# Shaping a minibinder for a CMD domain protein

Our target is a CMD domain protein from Pseudomonadota. The site is mostly helical, a stretch of nonpolar and aromatic side chains with polar and charged residues alongside.

Here is the target: MTTPDLVDQLVGLAPGQPLHAVRHQREKVVQATQGSLEALFDPALPGLPLSERLAVAVYACRLTPAPELATYYLARLKEAGADAALLDTVQQDAPAATPRLAAIFEFTRKLIINPVEGDEAALKTLPEAGLSTPAVVALSQLIAFLSYQVRLVAGLKAIQSLEQSA

And here is our starting binder, 69 residues long: SLVEEVEDGAAREFARLLVRLYRAVEDPQAERVRQRVRQLREIAPGDPEVERELREIERIFAEPLRRAQ

Predicted complex (target, then binder):
């Protein structure tokens, strides 16, 4: 019995399929990708609360868009007990409840929409809104991982689509 | 393979974004950065562009020590 790999699940790769076999030729890469997901959303990770990390993930995936990933992260956000205001912010662009959250979401939007705006000035908005240095590092690492994850899922789905049309 | 090209291409974007963000961090968290560097090396093993970006990250977080000399 193995823990399901999120990327396999979202792309629709199952054992016995050619594309699954090709991806799993680099099993260390598969395990490292899943391990990174698990580490970045570990509730014990300091700096940025799990609910805020999940909210950023929902928001980033919605903006990309990456709808399967957005659905996954939204379910986790609801399980983490997010209140209606936070859910409205990440799903409906409702105003963030606090200046801290507003700064987090604005920084996320900049990096997803136009990553060159992720400069020193953009980063300074985070401590000015009250984020600690560990929170700034955590948020930065999270957004970078999300950019990797959304590209990986989209690219593998594109390959699968080509193989099915042949 | 196309799978490896997708995987390594995504890892290159991960690394490039990290370099940009870490250049701007004034008070870096060295251990958390090293953990991400290790993870990224595992995600794109042997990719020359990813390795180049990771060496840049390592240089950024080593530079304050060199300047003190």
């Amino acid at each position: 019995m193995t823990t399901p790999d999120l990327v396999d699940q979202l792309v629709g790769l199952a054992p016995g399929q050619p594309l699954h076999a090709v991806r799993h030729q680099r099993e260390k890469v598969v395990q490292a990708t899943q391990g990174s997901l698990e580490a970045l959303f570990d509730p014990a990770l300091p700096g940025l609360p799990l609910s805020e990390r999940l909210a950023v993930a929902v928001y980033a995936c919605r903006l990309t868009p990456a709808p399967e990933l957005a659905t996954y992260y939204l379910a986790r956000l609801k399980e983490a007990g997010a209140d209606a205001a936070l859910l409205d912010t990440v799903q409906q662009d409702a105003p963030a409840a606090t200046p801290r959250l507003a700064a987090i979401f604005e920084f996320t939007r900049k990096l997803i929409i136009n990553p060159v705006e992720g400069d020193e000035a953009a980063l300074k908005t985070l401590p000015e809104a009250g984020l600690s240095t560990p929170a700034v590092v955590a948020l930065s690492q999270l957004i970078a991982f999300l950019s990797y994850q959304v590209r990986l899922v989209a690219g593998l789905k594109a390959i699968q689509s080509l193989e099915q049309s042949a | 393979s196309l799978v490896e090209e997708v995987e390594d291409g995504a890892a290159r974007e991960f690394a490039r974004l990290l370099v940009r963000l870490y250049r701007a961090v004034e008070d870096p968290q060295a251990e958390r950065v090293r953990q991400r560097v290790r993870q990224l090396r595992e995600i794109a093993p042997g990719d020359p562009e990813v390795e180049r970006e990771l060496r840049e990250i390592e240089r950024i977080f080593a530079e304050p020590l060199r300047r003190a000399q």

The binder's first helix lies along target Ala144, Tyr148 and Leu152, while its second reaches target Ala32 and Ser36. Every structure and outcome comes from comparing computer predictions; nothing is measured.

## Ala11 to Phe

We begin in the first helix, where binder Ala11 rests against target Tyr148. As long as Phe is included, the binder is predicted to fall far behind the starting design. No reliable pose emerges, perhaps because the ring has no room. We keep Ala.

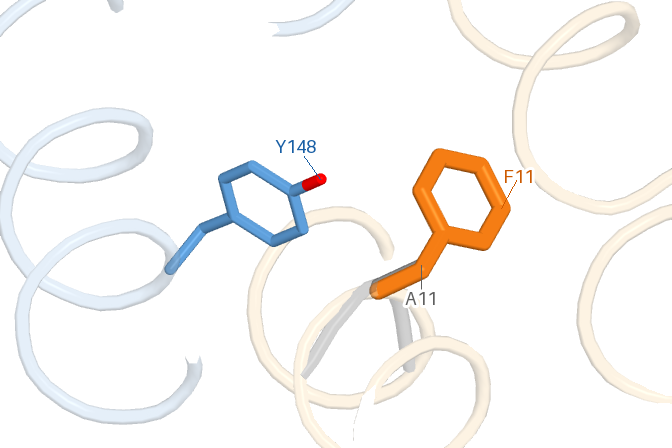
Ala11 to Phe beside target Tyr148, with the old side chain gray, the new one orange and the target blue. Only one of the repeated predictions is pictured each time, with dashes for its possible hydrogen bonds; the discussion ignores those that don't recur across predictions.

## Glu13 to Val and Phe14 to Tyr

Binder Glu13 touches target Arg151, and its neighbor Phe14 meets target Ala144, Phe145 and Tyr148. Looking at this pair, the predicted verdict is favorable, and we carry both forward. The new residues keep those partners, while binder Arg20 gains target Gly118 and binder Ile43 gains target Thr33. This mutant cannot tell us which mutation helps.

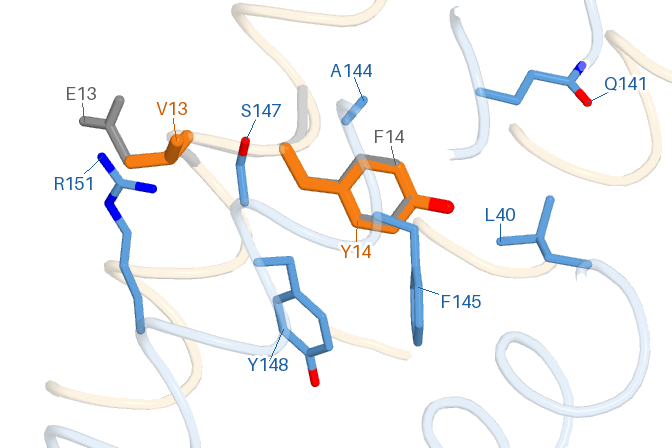
Glu13 to Val and Phe14 to Tyr, with target Ala144, Phe145, Tyr148 and Arg151.

## Glu7 to Trp and Ala10 to Leu

Binder Glu7 forms a salt bridge with target Arg26 and touches Leu152; binder Ala10 meets target Tyr148 and Arg151. With both replaced, the binder is expected to bind far less readily. It finds no dependable pose. Lost charge pairing or crowding could be responsible, and we drop both.

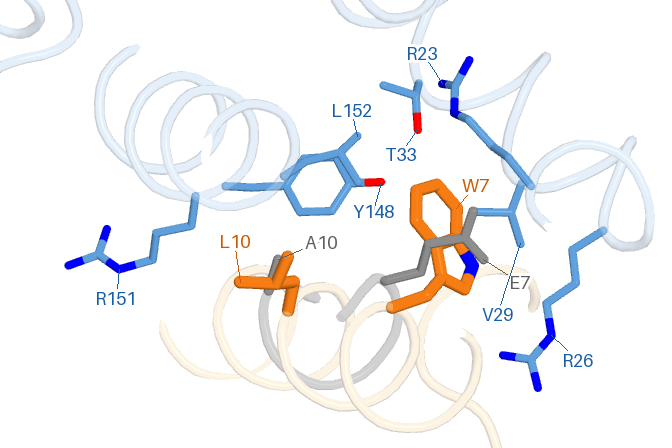
Glu7 to Trp and Ala10 to Leu, with target Arg26, Tyr148, Arg151 and Leu152.

## Leu21 to Gln and Asp27 to Asn

Binder Leu21 nestles against target Leu111, Leu123 and Ser140, and Asp27, in the following loop, touches target Thr133. These mutations render the modelled binder less sticky. Gln keeps only target Ser140, and Asn hardly reaches Thr133. A polar amide probably suits those leucines poorly, though either change could contribute. Neither stays.

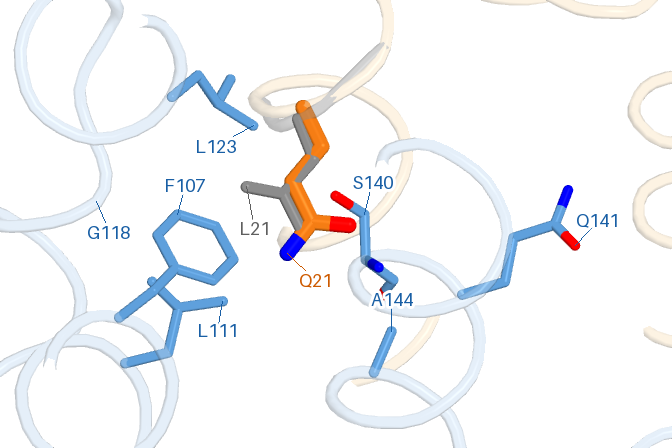
Leu21 to Gln among target Leu111, Leu123 and Ser140.

## Ala11 to Gly

Back to binder Ala11, whose methyl group meets target Tyr148. The prediction says Gly weakens the interface. That contact nearly vanishes, and glycine may also loosen the helix. Taken with the Phe mutant, this suggests a space that suits a methyl, so Ala remains.

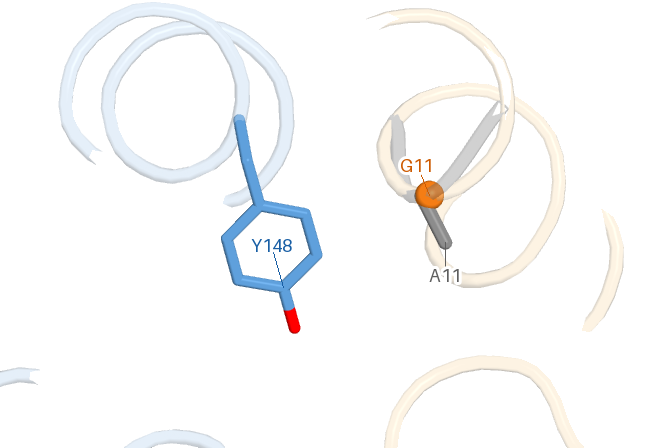
Ala11 to Gly beside target Tyr148.

## Val25 to Met

In the binder's loop, Val25 only grazes target Val137. Applied here, Met is predicted to benefit binding, and we keep it. It settles against target Leu123 and Val137, so its longer, flexible chain probably reaches nonpolar surface that Val cannot.

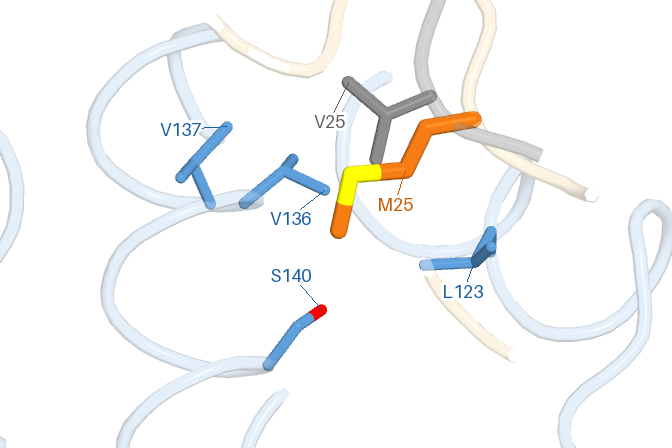
Val25 to Met, with target Leu123, Val136 and Val137.

## Glu42 to Gln and Ile43 to Val

On the binder's second helix, Glu42 skims target Lys28, Val29 and Ala32, while Ile43 contacts target Ala32, Thr33 and Tyr148. With this pair included, the binder is expected to underperform the best design so far. Gln stays peripheral, and Val loses target Thr33. Shortening the side chain may be the cost, but the mutations aren't separated. We discard both.

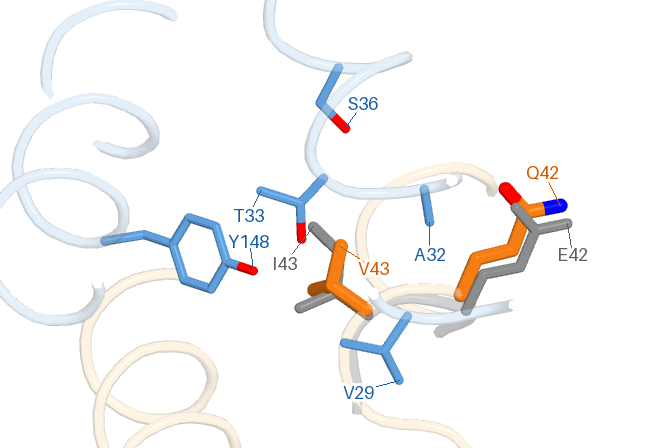
Glu42 to Gln and Ile43 to Val, with target Ala32, Thr33 and Tyr148.

## Tyr14 to Phe

Binder Tyr14 sits against target Ala144, Phe145 and Tyr148. Looking at the removal of its hydroxyl, the computed verdict is unfavorable. Phe keeps those partners, but binder Ile43 loses target Thr33. In this design the hydroxyl may help neighboring packing, and Tyr stays.

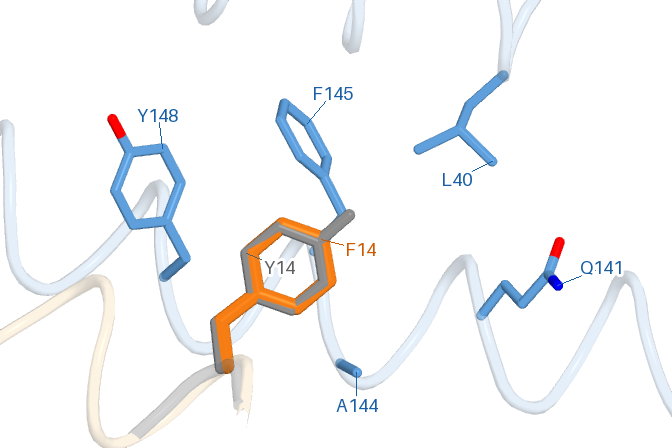
Tyr14 to Phe, with target Ala144, Phe145 and Tyr148.

## Tyr14 to His

Now His replaces that same binder tyrosine against target Ala144, Phe145 and Tyr148. The binder is predicted to bind far less readily, so we retain Tyr. The ring's partners are unchanged and don't explain the drop. Possibly a smaller, more polar ring suits this hydrophobic patch poorly.

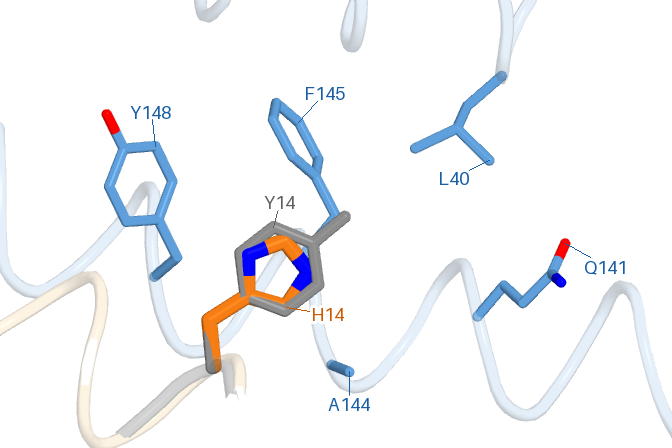
Tyr14 to His, with target Ala144, Phe145 and Tyr148.

## Gln39 to Ala and Phe61 to Leu

Binder Gln39, in the second helix, touches target Ser36; Phe61, in the third, has no lasting target contact. Together these mutations make the modelled binder stickier, and both go forward. Ala scarcely reaches the target and Leu stays clear. Binder Arg36 gains a hydrogen bond to target Ser36, although binder Glu4 loses its salt bridge to target Arg26. Ala may make room for the arginine, but we can't assign credit.

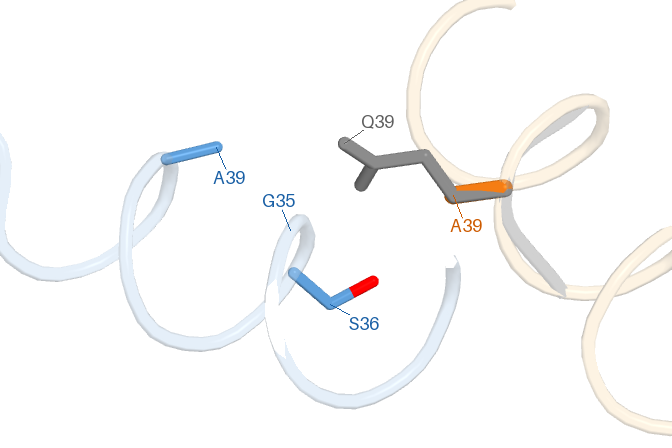
Gln39 to Ala, with target Gly35, Ser36 and Ala39.

## Val6 to Ser and Asp27 to Glu

Binder Val6 lies against target Leu152, Gly155, Leu156 and Ile159, and binder Asp27 meets target Thr133. The prediction says this pair greatly weakens the interface, leaving no trustworthy pose. Putting a small polar residue against that greasy patch is a plausible cause, though the loop change may matter too. We keep neither.

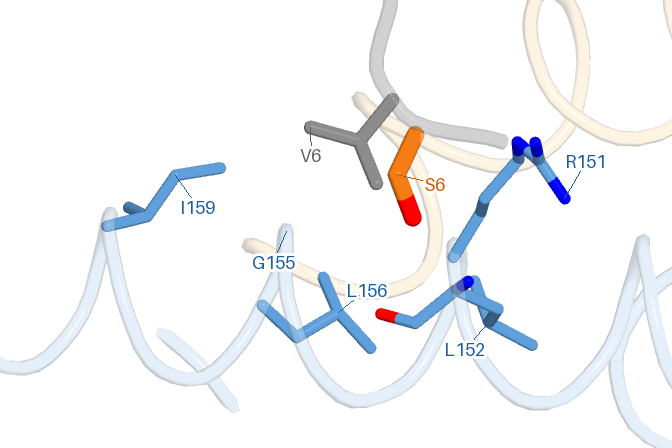
Val6 to Ser, laid onto the earlier design's pose, with target Leu152, Gly155, Leu156 and Ile159.

## Tyr14 to Phe, alongside Ala39 and Leu61

Binder Tyr14 still contacts target Ala144, Phe145 and Tyr148. Applied to this version, Phe is predicted to be about neutral. It holds the same partners, and this time binder Ile43 doesn't lose target Thr33. The hydroxyl's value apparently depends on the rest of the binder. We stay with Tyr.

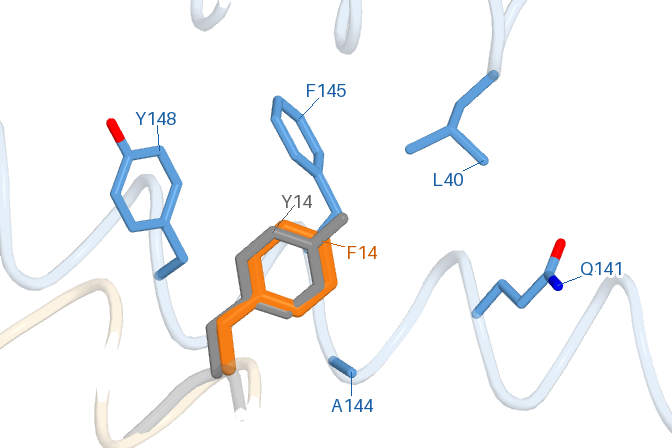
Tyr14 to Phe among target Leu40, Ala144, Phe145 and Tyr148.

## Pro64 to Lys

Binder Pro64 sits in the third helix without a stable target contact. As long as Lys is included, the binder is expected to outbind the best design so far, so we adopt it. Lys makes no lasting contact either, though binder Ala24 gains target Leu123 and binder Met25 gains target Val136. Proline disrupts helices, so replacing it may steady the fold.

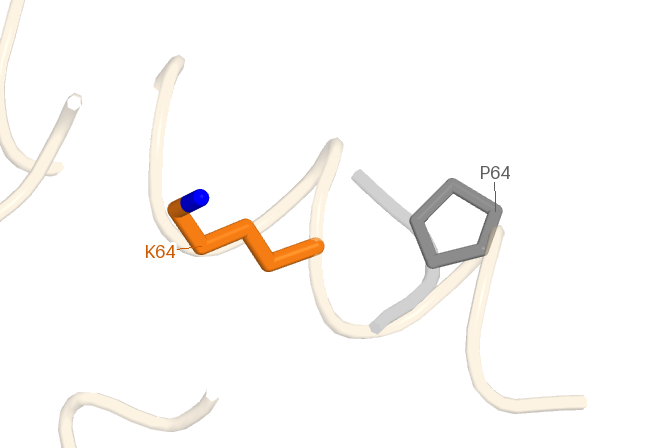
Pro64 to Lys, with no target residue close enough to draw.

## Glu42 to Arg

Binder Glu42 only brushes target Lys28, Val29 and Ala32. Looking at this charge reversal, the predicted verdict is neutral. Arg is just as loosely engaged, which probably explains why charge matters little here. Glu stays.

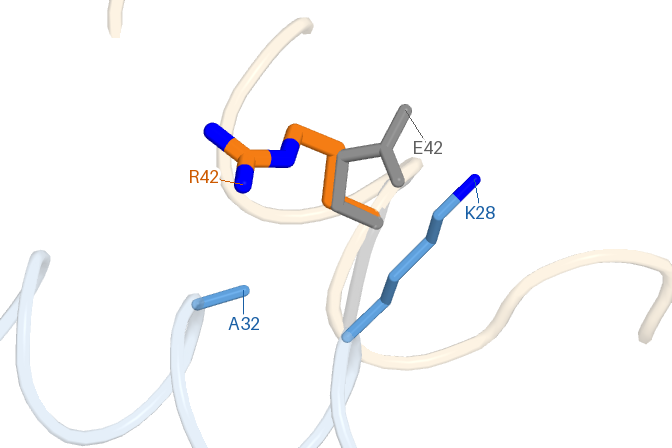
Glu42 to Arg near target Lys28 and Ala32.

## Ala24 to Leu

Ending the binder's first helix, Ala24 touches target Asp119, Glu120 and Leu123. With Leu, the binder is predicted to bind much as before. Both it and binder Met25 lose target Leu123, while binder Arg20 gains hydrogen bonds to the target backbone at Pro115 and Gly118. Gains and losses may cancel, and we keep Ala.

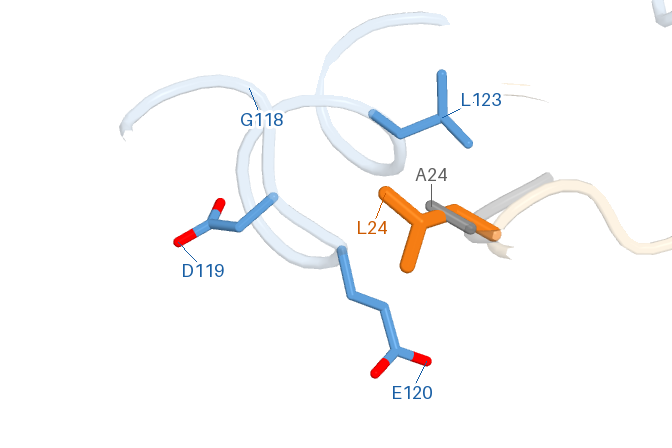
Ala24 to Leu, with target Asp119, Glu120 and Leu123.

## Ala10 to Ser and Arg20 to Met

Binder Ala10 meets target Tyr148, Arg151 and Leu152; binder Arg20 meets target Val116 and Gly118. The prediction says this pair leaves the interface about as strong. Ser loses target Arg151 but hydrogen-bonds to the Leu152 backbone, and Met trades target Val116 for Pro115. These look like even exchanges, and neither is adopted.

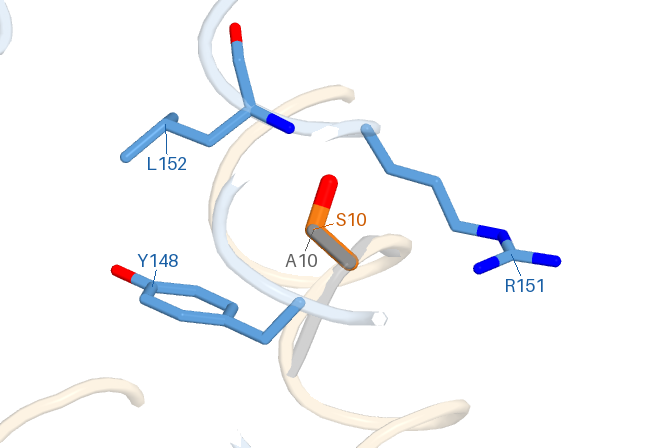
Ala10 to Ser, with target Tyr148, Arg151 and Leu152.

## What this target wants

The best design overall carries Val13, Tyr14, Met25, Ala39, Leu61 and Lys64. It is predicted to bind far better than the start, with a confidently modelled interface.

Here is its sequence: SLVEEVEDGAARVYARLLVRLYRAMEDPQAERVRQRVRALREIAPGDPEVERELREIERILAEKLRRAQ

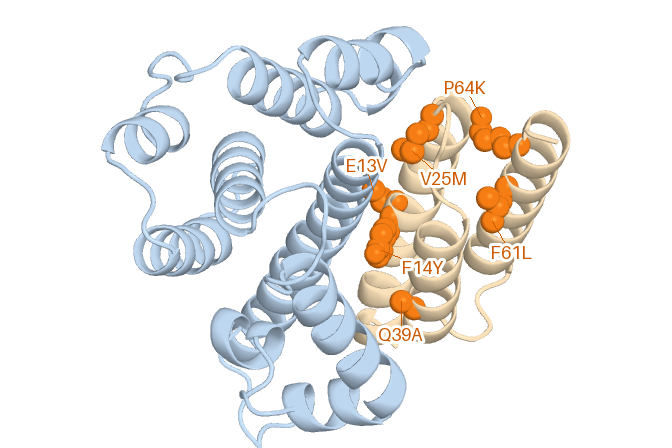
The final complex, target pale blue and binder pale orange, with side chains that differ from the start as orange spheres.

The predictions favor a first helix that carries most of the interface. That means nonpolar Val6 and Leu21 against the target's leucines, small residues at binder positions 10 and 11 against target Tyr148, and Tyr, or in some settings Phe, at binder position 14. Binder Glu7 and Asp8 pair with target Arg26. Beyond that helix, they favor Met25's hydrophobic reach, keeping Ile43, and Lys over Pro at position 64.

They disfavor Phe or Gly at binder position 11 and His at 14. On the less certain evidence of paired mutations, they also discourage bulk at 7 and 10, polar residues at 6 and 21, and a shorter side chain at 43.